Shaping a nanobody against a YaeQ family protein

The target, a YaeQ family protein from Gammaproteobacteria: MGERSGLLRADLRIDDLDRGHHGVYAVRLARHPSETAERLMIRLLAFIGHADTALNFGRDLCVAGEPALLQTAADGSPALWVEVGLPGARRLLQAAGRAPRVSVWAFGGRAAEAWWQRLPARVQALPGLEVRLLAAAETAALAARMARTMRFDCRLQHGRCQLTDAAGTLTLQLQPRPAGGTRPAPSA

The starting binder, a 124-residue nanobody: QVQLQESGGGLVQAGGSLRLSCAASGRTSSINNMGWFRQAPGKEREFVAAINLRDDDTYDADSVKGRFAISRDNAKNTVYLQMNSLKPEDTAVYYCAASKGLIISLQEEGYDYWGQGTQVTVSS

A model of the two together, with the target as the first chain:
């Protein structure tokens, strides 16, 4: 049990047809002491969905101001700020002030839906915000695949991720909510 | 602008050892990963090993695992590839590469800077 809270590795072959991205990555994840398998595997899933060599995992869930993942621009400034879980309105406002794009990978079924509904309207309408409400059955299946060493072939198309390892293929719906990730169309 | 200079290549008998060095100069604070690729005649360039300069995590290709070890010297901005138990199929031009990216990439497209290469020839 204590040894399982250490370091995990994932070799990923990613073919993302929605972004036109192909990459092969050797990823290392540190499991935080309070982190469930589900949360850790969603951090990995968020990496897959946003894969880029400039994207990296944050260092600690307990450190204020740390994202779950961060992508930096060529000049070193934040480009994409990724949250996993149900961040409060204040945290989302702070993230939006630090990066032009904020991506939330929310889970927990009805709790996640309630969380979204309770956010102030101005937060829901933040420019550059994307929100994914992950299905509880899918995140449970994903959590069951956690291992110290993982190897996944990942194919993303039409907002779906097919994750394949030796045990077979798991499909996850990753389409963001339309309002969260889309600036209102210029009406004038 | 980062410049990479390889050294340490040469001719060695099978079963022998070589140590390659790669010295980085210029704006080295912008790089986060360094590694080695190799290209045998008529083949595509292939990944060999990489090291993350922030935490010293390393990754070795399956074909060299257990025989090659990547390491670095912080004081000199230098990365080393220790190559043991060399085989004739290890014969190739070895290229040092560096990346501004934060995650080790196994593809050459993930690397921003390249050395000119050093020849390693392993005779039977």
């Amino acid at each position: 049990m204590g040894e399982r809270s250490g370091l995990l590795r994932a070799d990923l072959r990613i073919d993302d047809l929605d972004r036109g991205h192909h990459g092969v990555y050797a990823v290392r994840l540190a499991r935080h002491p309070s982190e469930t398998a589900e949360r850790l595997m969603i951090r990995l899933l968020a990496f897959i969905g946003h894969a880029d060599t400039a994207l990296n995992f944050g260092r600690d869930l307990c450190v204020a101001g740390e994202p779950a993942l961060l992508q930096t621009a060529a000049d070193g400034s934040p480009a994409l700020w990724v949250e996993v879980g149900l961040p409060g309105a204040r945290r989302l406002l702070q993230a939006a002030g630090r990066a032009p794009r904020v991506s939330v990978w929310a889970f927990g079924g009805r709790a996640a839906e309630a969380w979204w509904q309770r956010l102030p309207a101005r937060v829901q309408a933040l420019p550059g915000l994307e929100v994914r409400l992950l299905a509880a059955a899918e995140t449970a299946a994903l959590a069951a695949r956690m291992a110290r060493t993982m190897r996944f072939d990942c194919r993303l198309q039409h907002g779906r991720c097919q994750l394949t390892d030796a045990a077979g293929t798991l499909t996850l719906q990753l389409q963001p909510r339309p309002a969260g990730g889309t600036r209102p169309a210029p009406s004038a | 602008q980062v410049q990479l200079q390889e050294s340490g290549g040469g001719l060695v008998q099978a079963g022998g050892s070589l140590r390659l060095s790669c010295a980085a100069s210029g704006r080295t604070s912008s790089i986060n990963n360094m590694g080695w690729f190799r290209q045998a005649p008529g083949k595509e360039r292939e990944f060999v090993a990489a090291i993350n300069l922030r935490d010293d995590d390393t990754y070795d290709a399956d074909s060299v695992k257990g025989r090659f070890a990547i390491s670095r010297d912080n004081a000199k901005n230098t990365v080393y590839l220790q190559m043991n138990s060399l085989k004739p199929e290890d014969t190739a031009v070895y290229y040092c590469a560096a990346s501004k990216g934060l995650i080790i990439s196994l593809q050459e497209e993930g690397y921003d800077y390249w050395g000119q290469g050093t020849q390693v020839t392993v005779s039977s």

The site is mostly strands, with Arg9 and Arg28 on offer to the binder's CDR2 loop, and Val24, Tyr25, Ala26 and Val27 to its CDR3. Numbering runs sequentially along each chain rather than following an antibody scheme. Every structure and change in binding here is computed, and none has been measured. Each round alters the running best, initially the starting binder.

Round 1 is Asp55→Tyr in CDR2, where the aspartate forms a salt bridge with target Arg28. Is the variant predicted to improve on the running best?

Result: yes, by a wide margin, and the swap is kept. Tyr55 rests against target Leu7 and Arg28. A broad ring covering the leucine and the arginine's long side chain seems worth more than the charge pair.

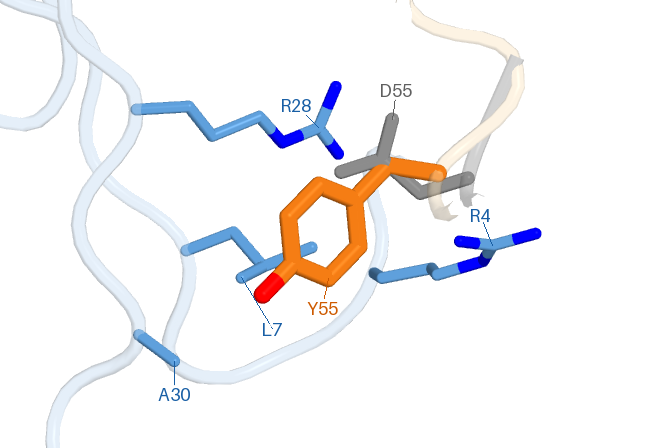
Asp55→Tyr near target Arg4, Leu7, Arg28 and Ala30, with the old binder laid onto the new pose, the old side chain gray, the new orange and the target's residues blue. Dashes in these pictures mark polar contacts in a single prediction; some don't hold up in repeat predictions, and the text doesn't count them.

Round 2 is Ile103→Val in CDR3. The isoleucine nestles among target Tyr25, Val27, Phe47 and Phe57. What is the predicted verdict?

Result: favourable, and Val103 is carried forward. It keeps those neighbours and adds a backbone hydrogen bond to target Asn56, while binder Tyr55 reaches target Ala30 and binder Asp57 meets target Leu7. The smaller side chain may settle more comfortably into this hydrophobic patch.

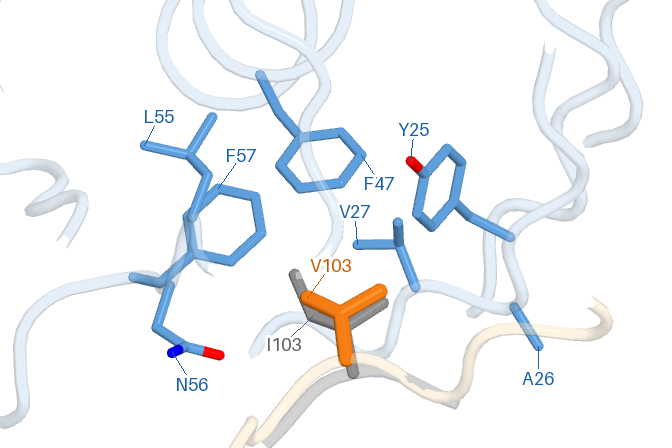
Ile103→Val among target Tyr25, Val27, Phe47, Asn56 and Phe57.

Round 3 is Gly101→Asn, at a CDR3 position that only grazes target Asn56. Is modelled binding tighter, looser or the same?

Result: about the same, so glycine stays. Asn101 leans on target Asn56 and hydrogen-bonds to the backbone of target Thr53 and Leu55. Those bonds may merely replace ones made with water.

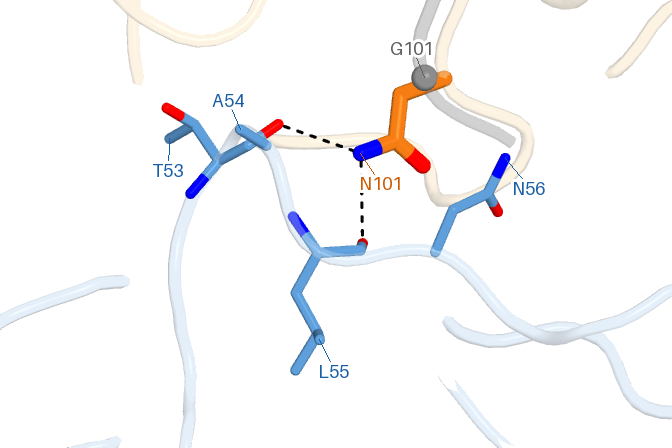
Gly101→Asn beside target Thr53, Leu55 and Asn56.

Round 4 is Arg54→Ile in CDR2. The arginine lies near another positive charge, target Arg59. Does predicted affinity go up or down?

Result: down, and the swap is dropped. Ile54 hardly reaches target Arg59, and binder Asp57 loses touch with target Leu7. Removing a like charge might be expected to help, so the contacts leave this loss largely unexplained.

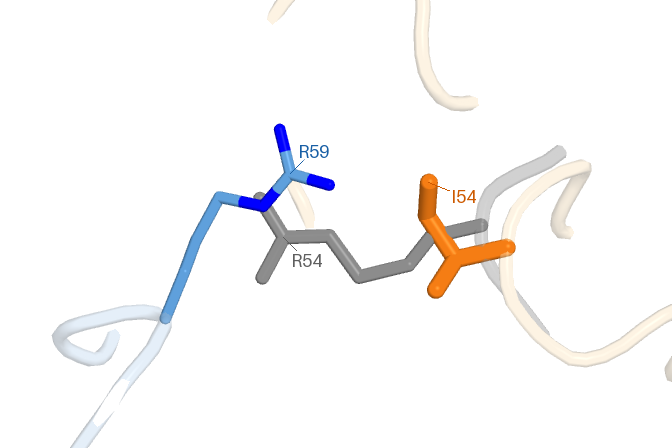
Arg54→Ile near target Arg59.

Round 5 is Ser105→Asn in CDR3, where the serine sits against target Tyr25. Is the modelled variant a weaker or stronger partner?

Result: weaker, it appears, so serine remains. Asn105 still touches target Tyr25. Binder Thr58 gains a backbone hydrogen bond to target Arg9, but binder Asp57 leaves target Leu7. Perhaps the larger side chain nudges the fit.

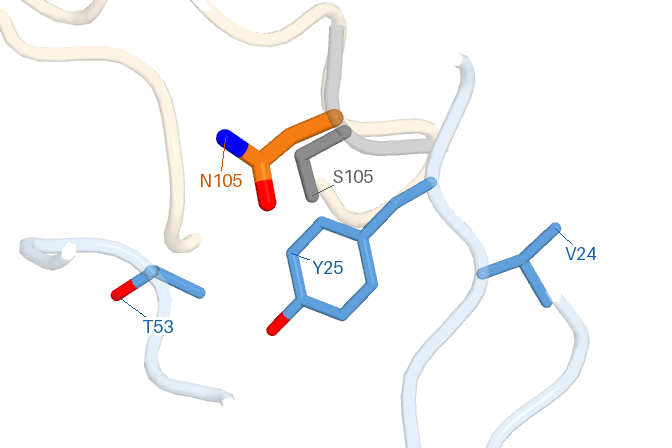
Ser105→Asn with target Val24, Tyr25 and Thr53.

Round 6 is Tyr55→Asp, now with Val103 in place. The tyrosine covers target Leu7, Arg28 and Ala30. Do the predictions call this an improvement?

Result: no, a large step backward, and tyrosine stays. The salt bridge to target Arg28 returns and the pose shifts. New polar contacts, including a salt bridge from binder Asp62 to target Arg151, do not compensate. This supports the idea that ring packing matters at position 55.

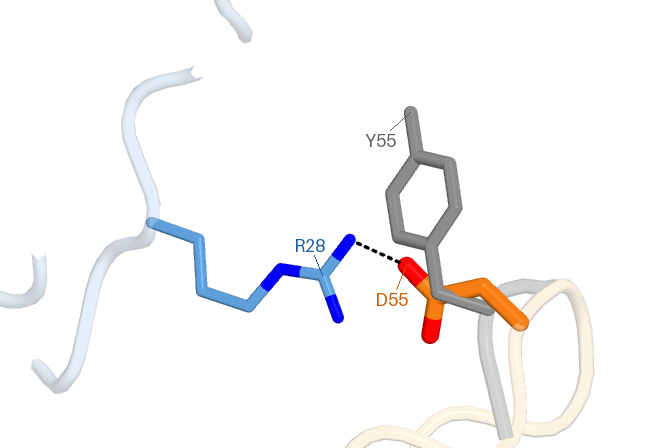
Tyr55→Asp beside target Arg28, with the old binder laid onto the new pose.

Round 7 is Glu108→Thr, at a CDR3 position with no lasting target contact. What verdict does the model give?

Result: neutral, with predicted binding flat and glutamate retained. Thr108 also stays clear of the target, which probably explains the indifference, although binder Thr58 picks up a backbone hydrogen bond to target Arg28.

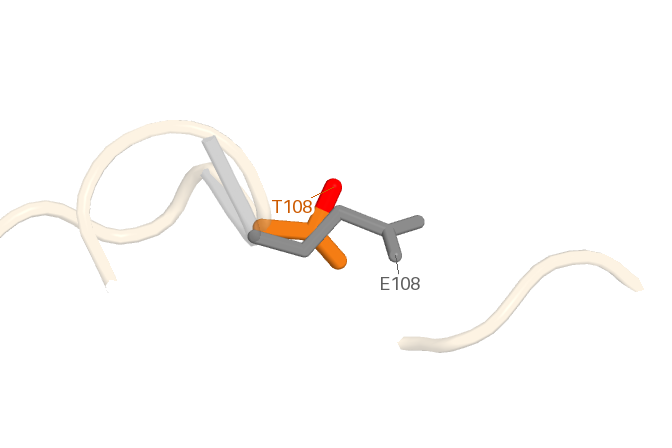
Glu108→Thr, with no target residue close enough to draw.

Round 8 is Ile104→Val in CDR3. The isoleucine pairs backbone to backbone with target Ala26 and also packs against it. Is predicted binding tighter, looser or unchanged?

Result: much looser, so Ile104 stays. Valine keeps the backbone bond but loses the packing, and CDR2's contacts with target Leu7 and Ala30 thin out. The trim that helped next door seems to leave this side chain too short.

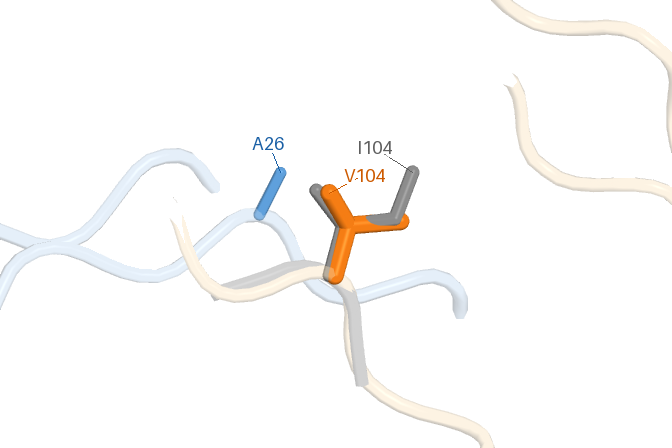
Ile104→Val against target Ala26.

Round 9 is Asp57→Met in CDR2. The aspartate touches target Leu7 and forms salt bridges with target Arg9 and Arg28. Which way does computed affinity move?

Result: sharply down, and the swap is discarded. The model cannot place this binder with confidence, so no new contacts can be described. A negative charge by these arginines probably anchors the loop, and neutral methionine cannot supply it.

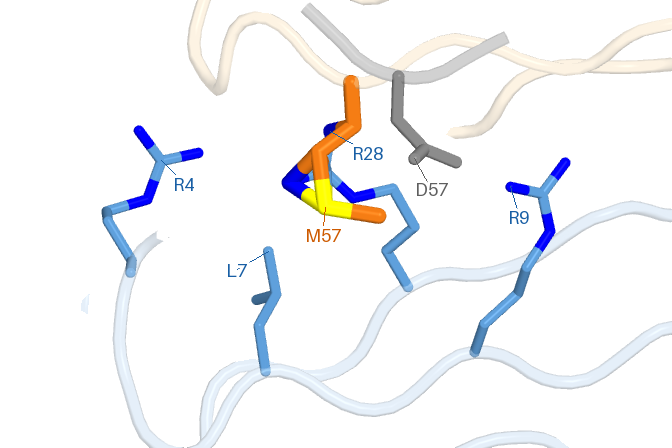
Asp57→Met with target Arg4, Leu7, Arg9 and Arg28.

Round 10 is Leu106→Ile in CDR3. The leucine lies against target Val24, and their backbones are hydrogen-bonded. Should we expect a weaker or stronger partner?

Result: weaker in the prediction, so leucine is kept. Ile106 preserves both interactions, but binder Gln107 stops packing against target Val24, and CDR2 loses some contact with target Leu7 and Ala30. Branching closer to the backbone may disturb the fit.

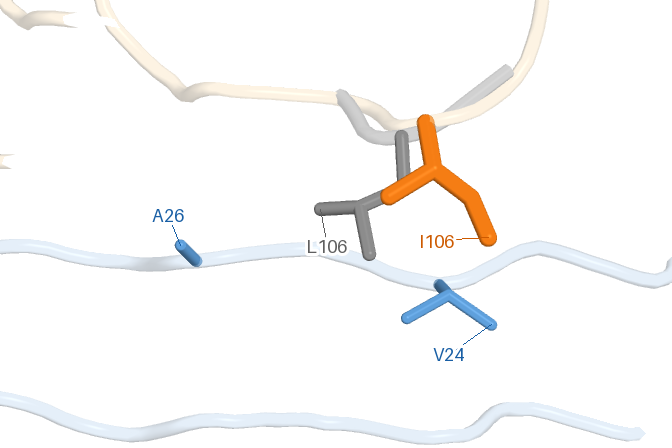
Leu106→Ile beside target Val24 and Ala26.

Round 11 combines Asn33→Ile in CDR1 with Asn52→Asp in CDR2. Neither asparagine holds a steady contact with the target. Is the pair predicted to beat the running best?

Result: yes, an improvement, and both are carried forward. Ile33 stays off the target and Asp52 just brushes target Arg28. Binder Arg54 no longer sits close to target Arg59, and binder Tyr55 leaves target Ala30. Extra negative charge near an arginine could help, but neither swap can be credited alone.

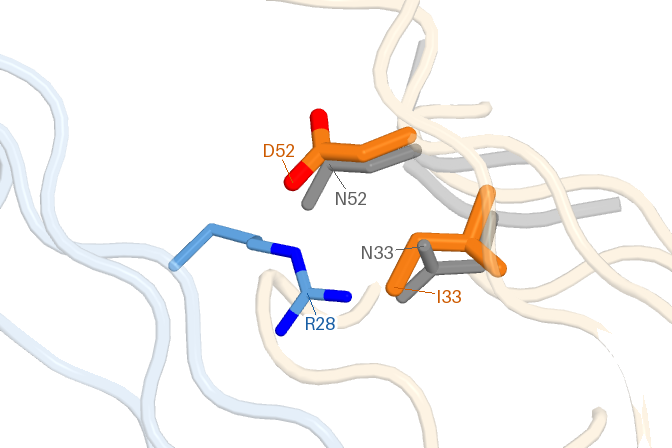
Asn33→Ile and Asn52→Asp, with target Arg28.

Round 12 is Tyr55→Lys, replacing the ring that rests on target Leu7 and Arg28. What is the computed verdict?

Result: strongly unfavourable, and tyrosine stays. Lys55 only skims target Asn56, while binder Val103 and Ser105 lose target Phe57 and Tyr25, respectively. Like aspartate, lysine lacks the ring's flat surface, and its positive charge may also suit this arginine-rich patch poorly.

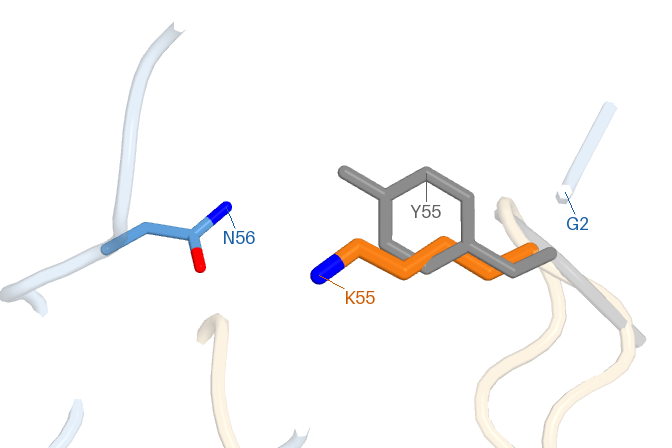
Tyr55→Lys with target Gly2 and Asn56, the old binder laid onto the new pose.

Round 13 is Tyr59→Thr in CDR2, where the tyrosine lies across target Asp11 and Ala26. Does the model show tighter, looser or similar binding?

Result: similar, so the running best stands. Thr59 keeps target Ala26, gives up target Asp11 and hydrogen-bonds to target Arg28. The exchange looks roughly even.

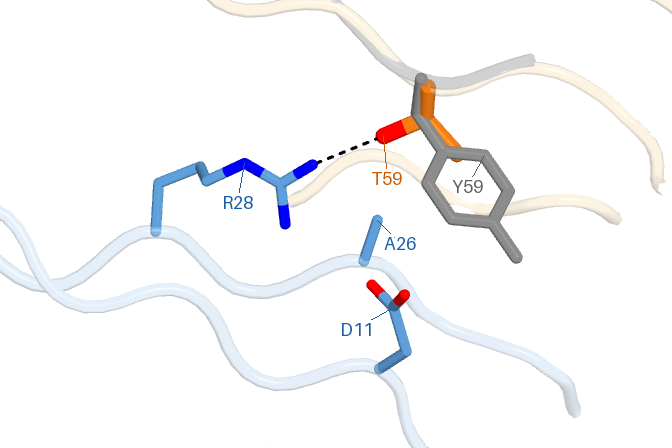
Tyr59→Thr with target Asp11, Ala26 and Arg28.

Round 14 pairs Gly101→Ser with Gly110→Pro. These CDR3 glycines lightly touch target Asn56 and Thr53, respectively. Do the swaps push predicted affinity up or down?

Result: down, and neither is kept. Ser101 hydrogen-bonds to target Asn56 and Pro110 presses on target Thr53, but binder Lys65 comes near the like charge of target Arg151. That repulsion or lost loop flexibility might be responsible, and the swaps' effects cannot be separated.

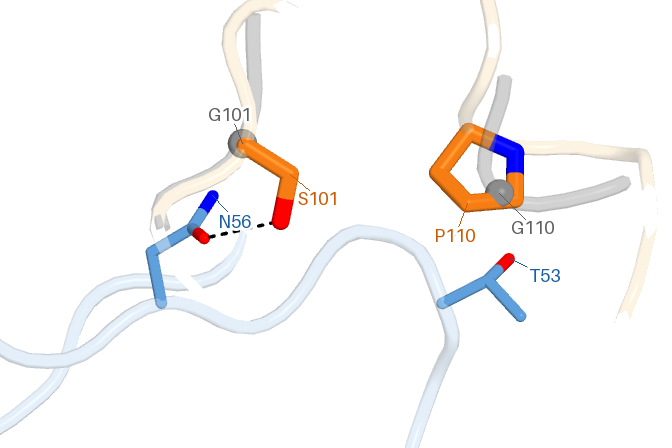
Gly101→Ser and Gly110→Pro with target Thr53 and Asn56.

Round 15 is Asp56→Met in CDR2. This aspartate makes only a glancing contact with target Arg4. Is the variant predicted to be a weaker or stronger partner?

Result: apparently neither, and aspartate remains. Met56 has no steady target contact. Unlike its neighbour Asp57, this acid seems to contribute little.

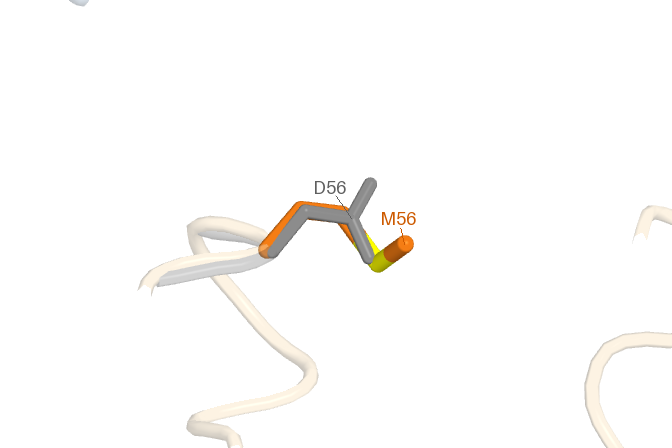
Asp56→Met, with no target residue close enough to draw.

Round 16 is Leu102→Tyr in CDR3. The leucine packs against target Asn56 and hydrogen-bonds to it through the backbone. Is this a predicted improvement?

Result: no, roughly equal, so leucine stays. Tyr102 keeps the backbone bond but not the packing. Binder Tyr55 regains target Ala30 while binder Val103 loses target Val27, changes that may cancel.

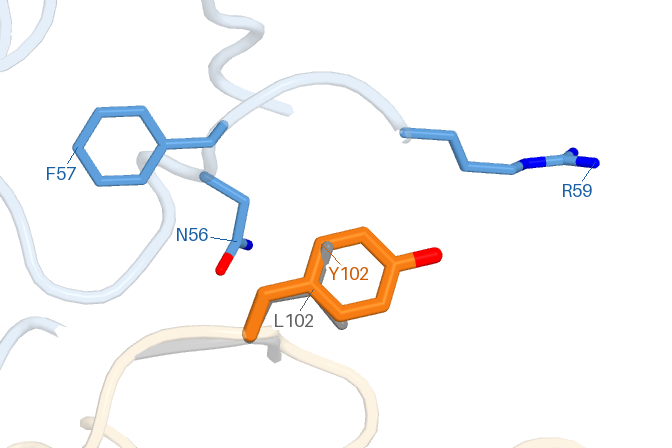
Leu102→Tyr near target Asn56, Phe57 and Arg59.

The best design overall comes from round 11 and carries Asn33→Ile, Asn52→Asp, Asp55→Tyr and Ile103→Val. It is predicted to bind far better than the start, with a confidently modelled interface.

Its sequence: QVQLQESGGGLVQAGGSLRLSCAASGRTSSINIMGWFRQAPGKEREFVAAIDLRYDDTYDADSVKGRFAISRDNAKNTVYLQMNSLKPEDTAVYYCAASKGLVISLQEEGYDYWGQGTQVTVSS

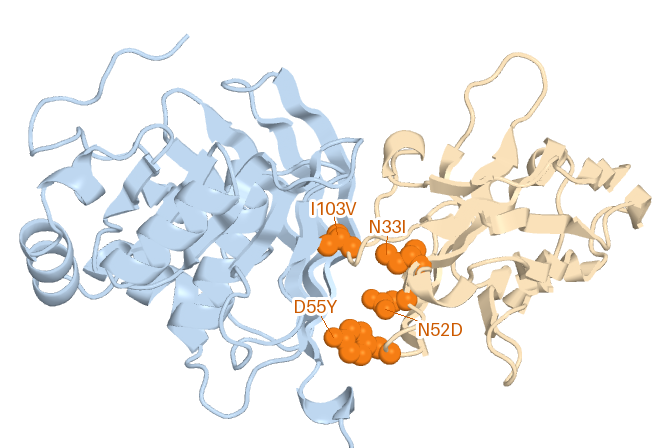
The whole final complex, with the target pale blue, the binder pale orange and the side chains that differ from the start as orange spheres.

What does this target want? In CDR2, the predictions favour an aromatic ring at position 55, over target Leu7 and Arg28, and an aspartate at 57, facing target Arg9 and Arg28. In CDR3, they favour backbone pairing with target Ala26 and Val24, supported by closely fitted side chains: valine at 103 in the hydrophobic patch, isoleucine at 104, small serine at 105 and leucine at 106. Ile33 and Asp52 are favoured as a pair, while positions 56, 59, 102 and 108 tolerate the alternatives tried.

The predictions argue against aspartate or lysine at 55, removing the charge at 57, shortening 104, enlarging 105 or changing the branching at 106. They also disfavour isoleucine at 54 and the Ser101 and Pro110 combination. An added hydrogen bond alone is no assurance of better predicted binding.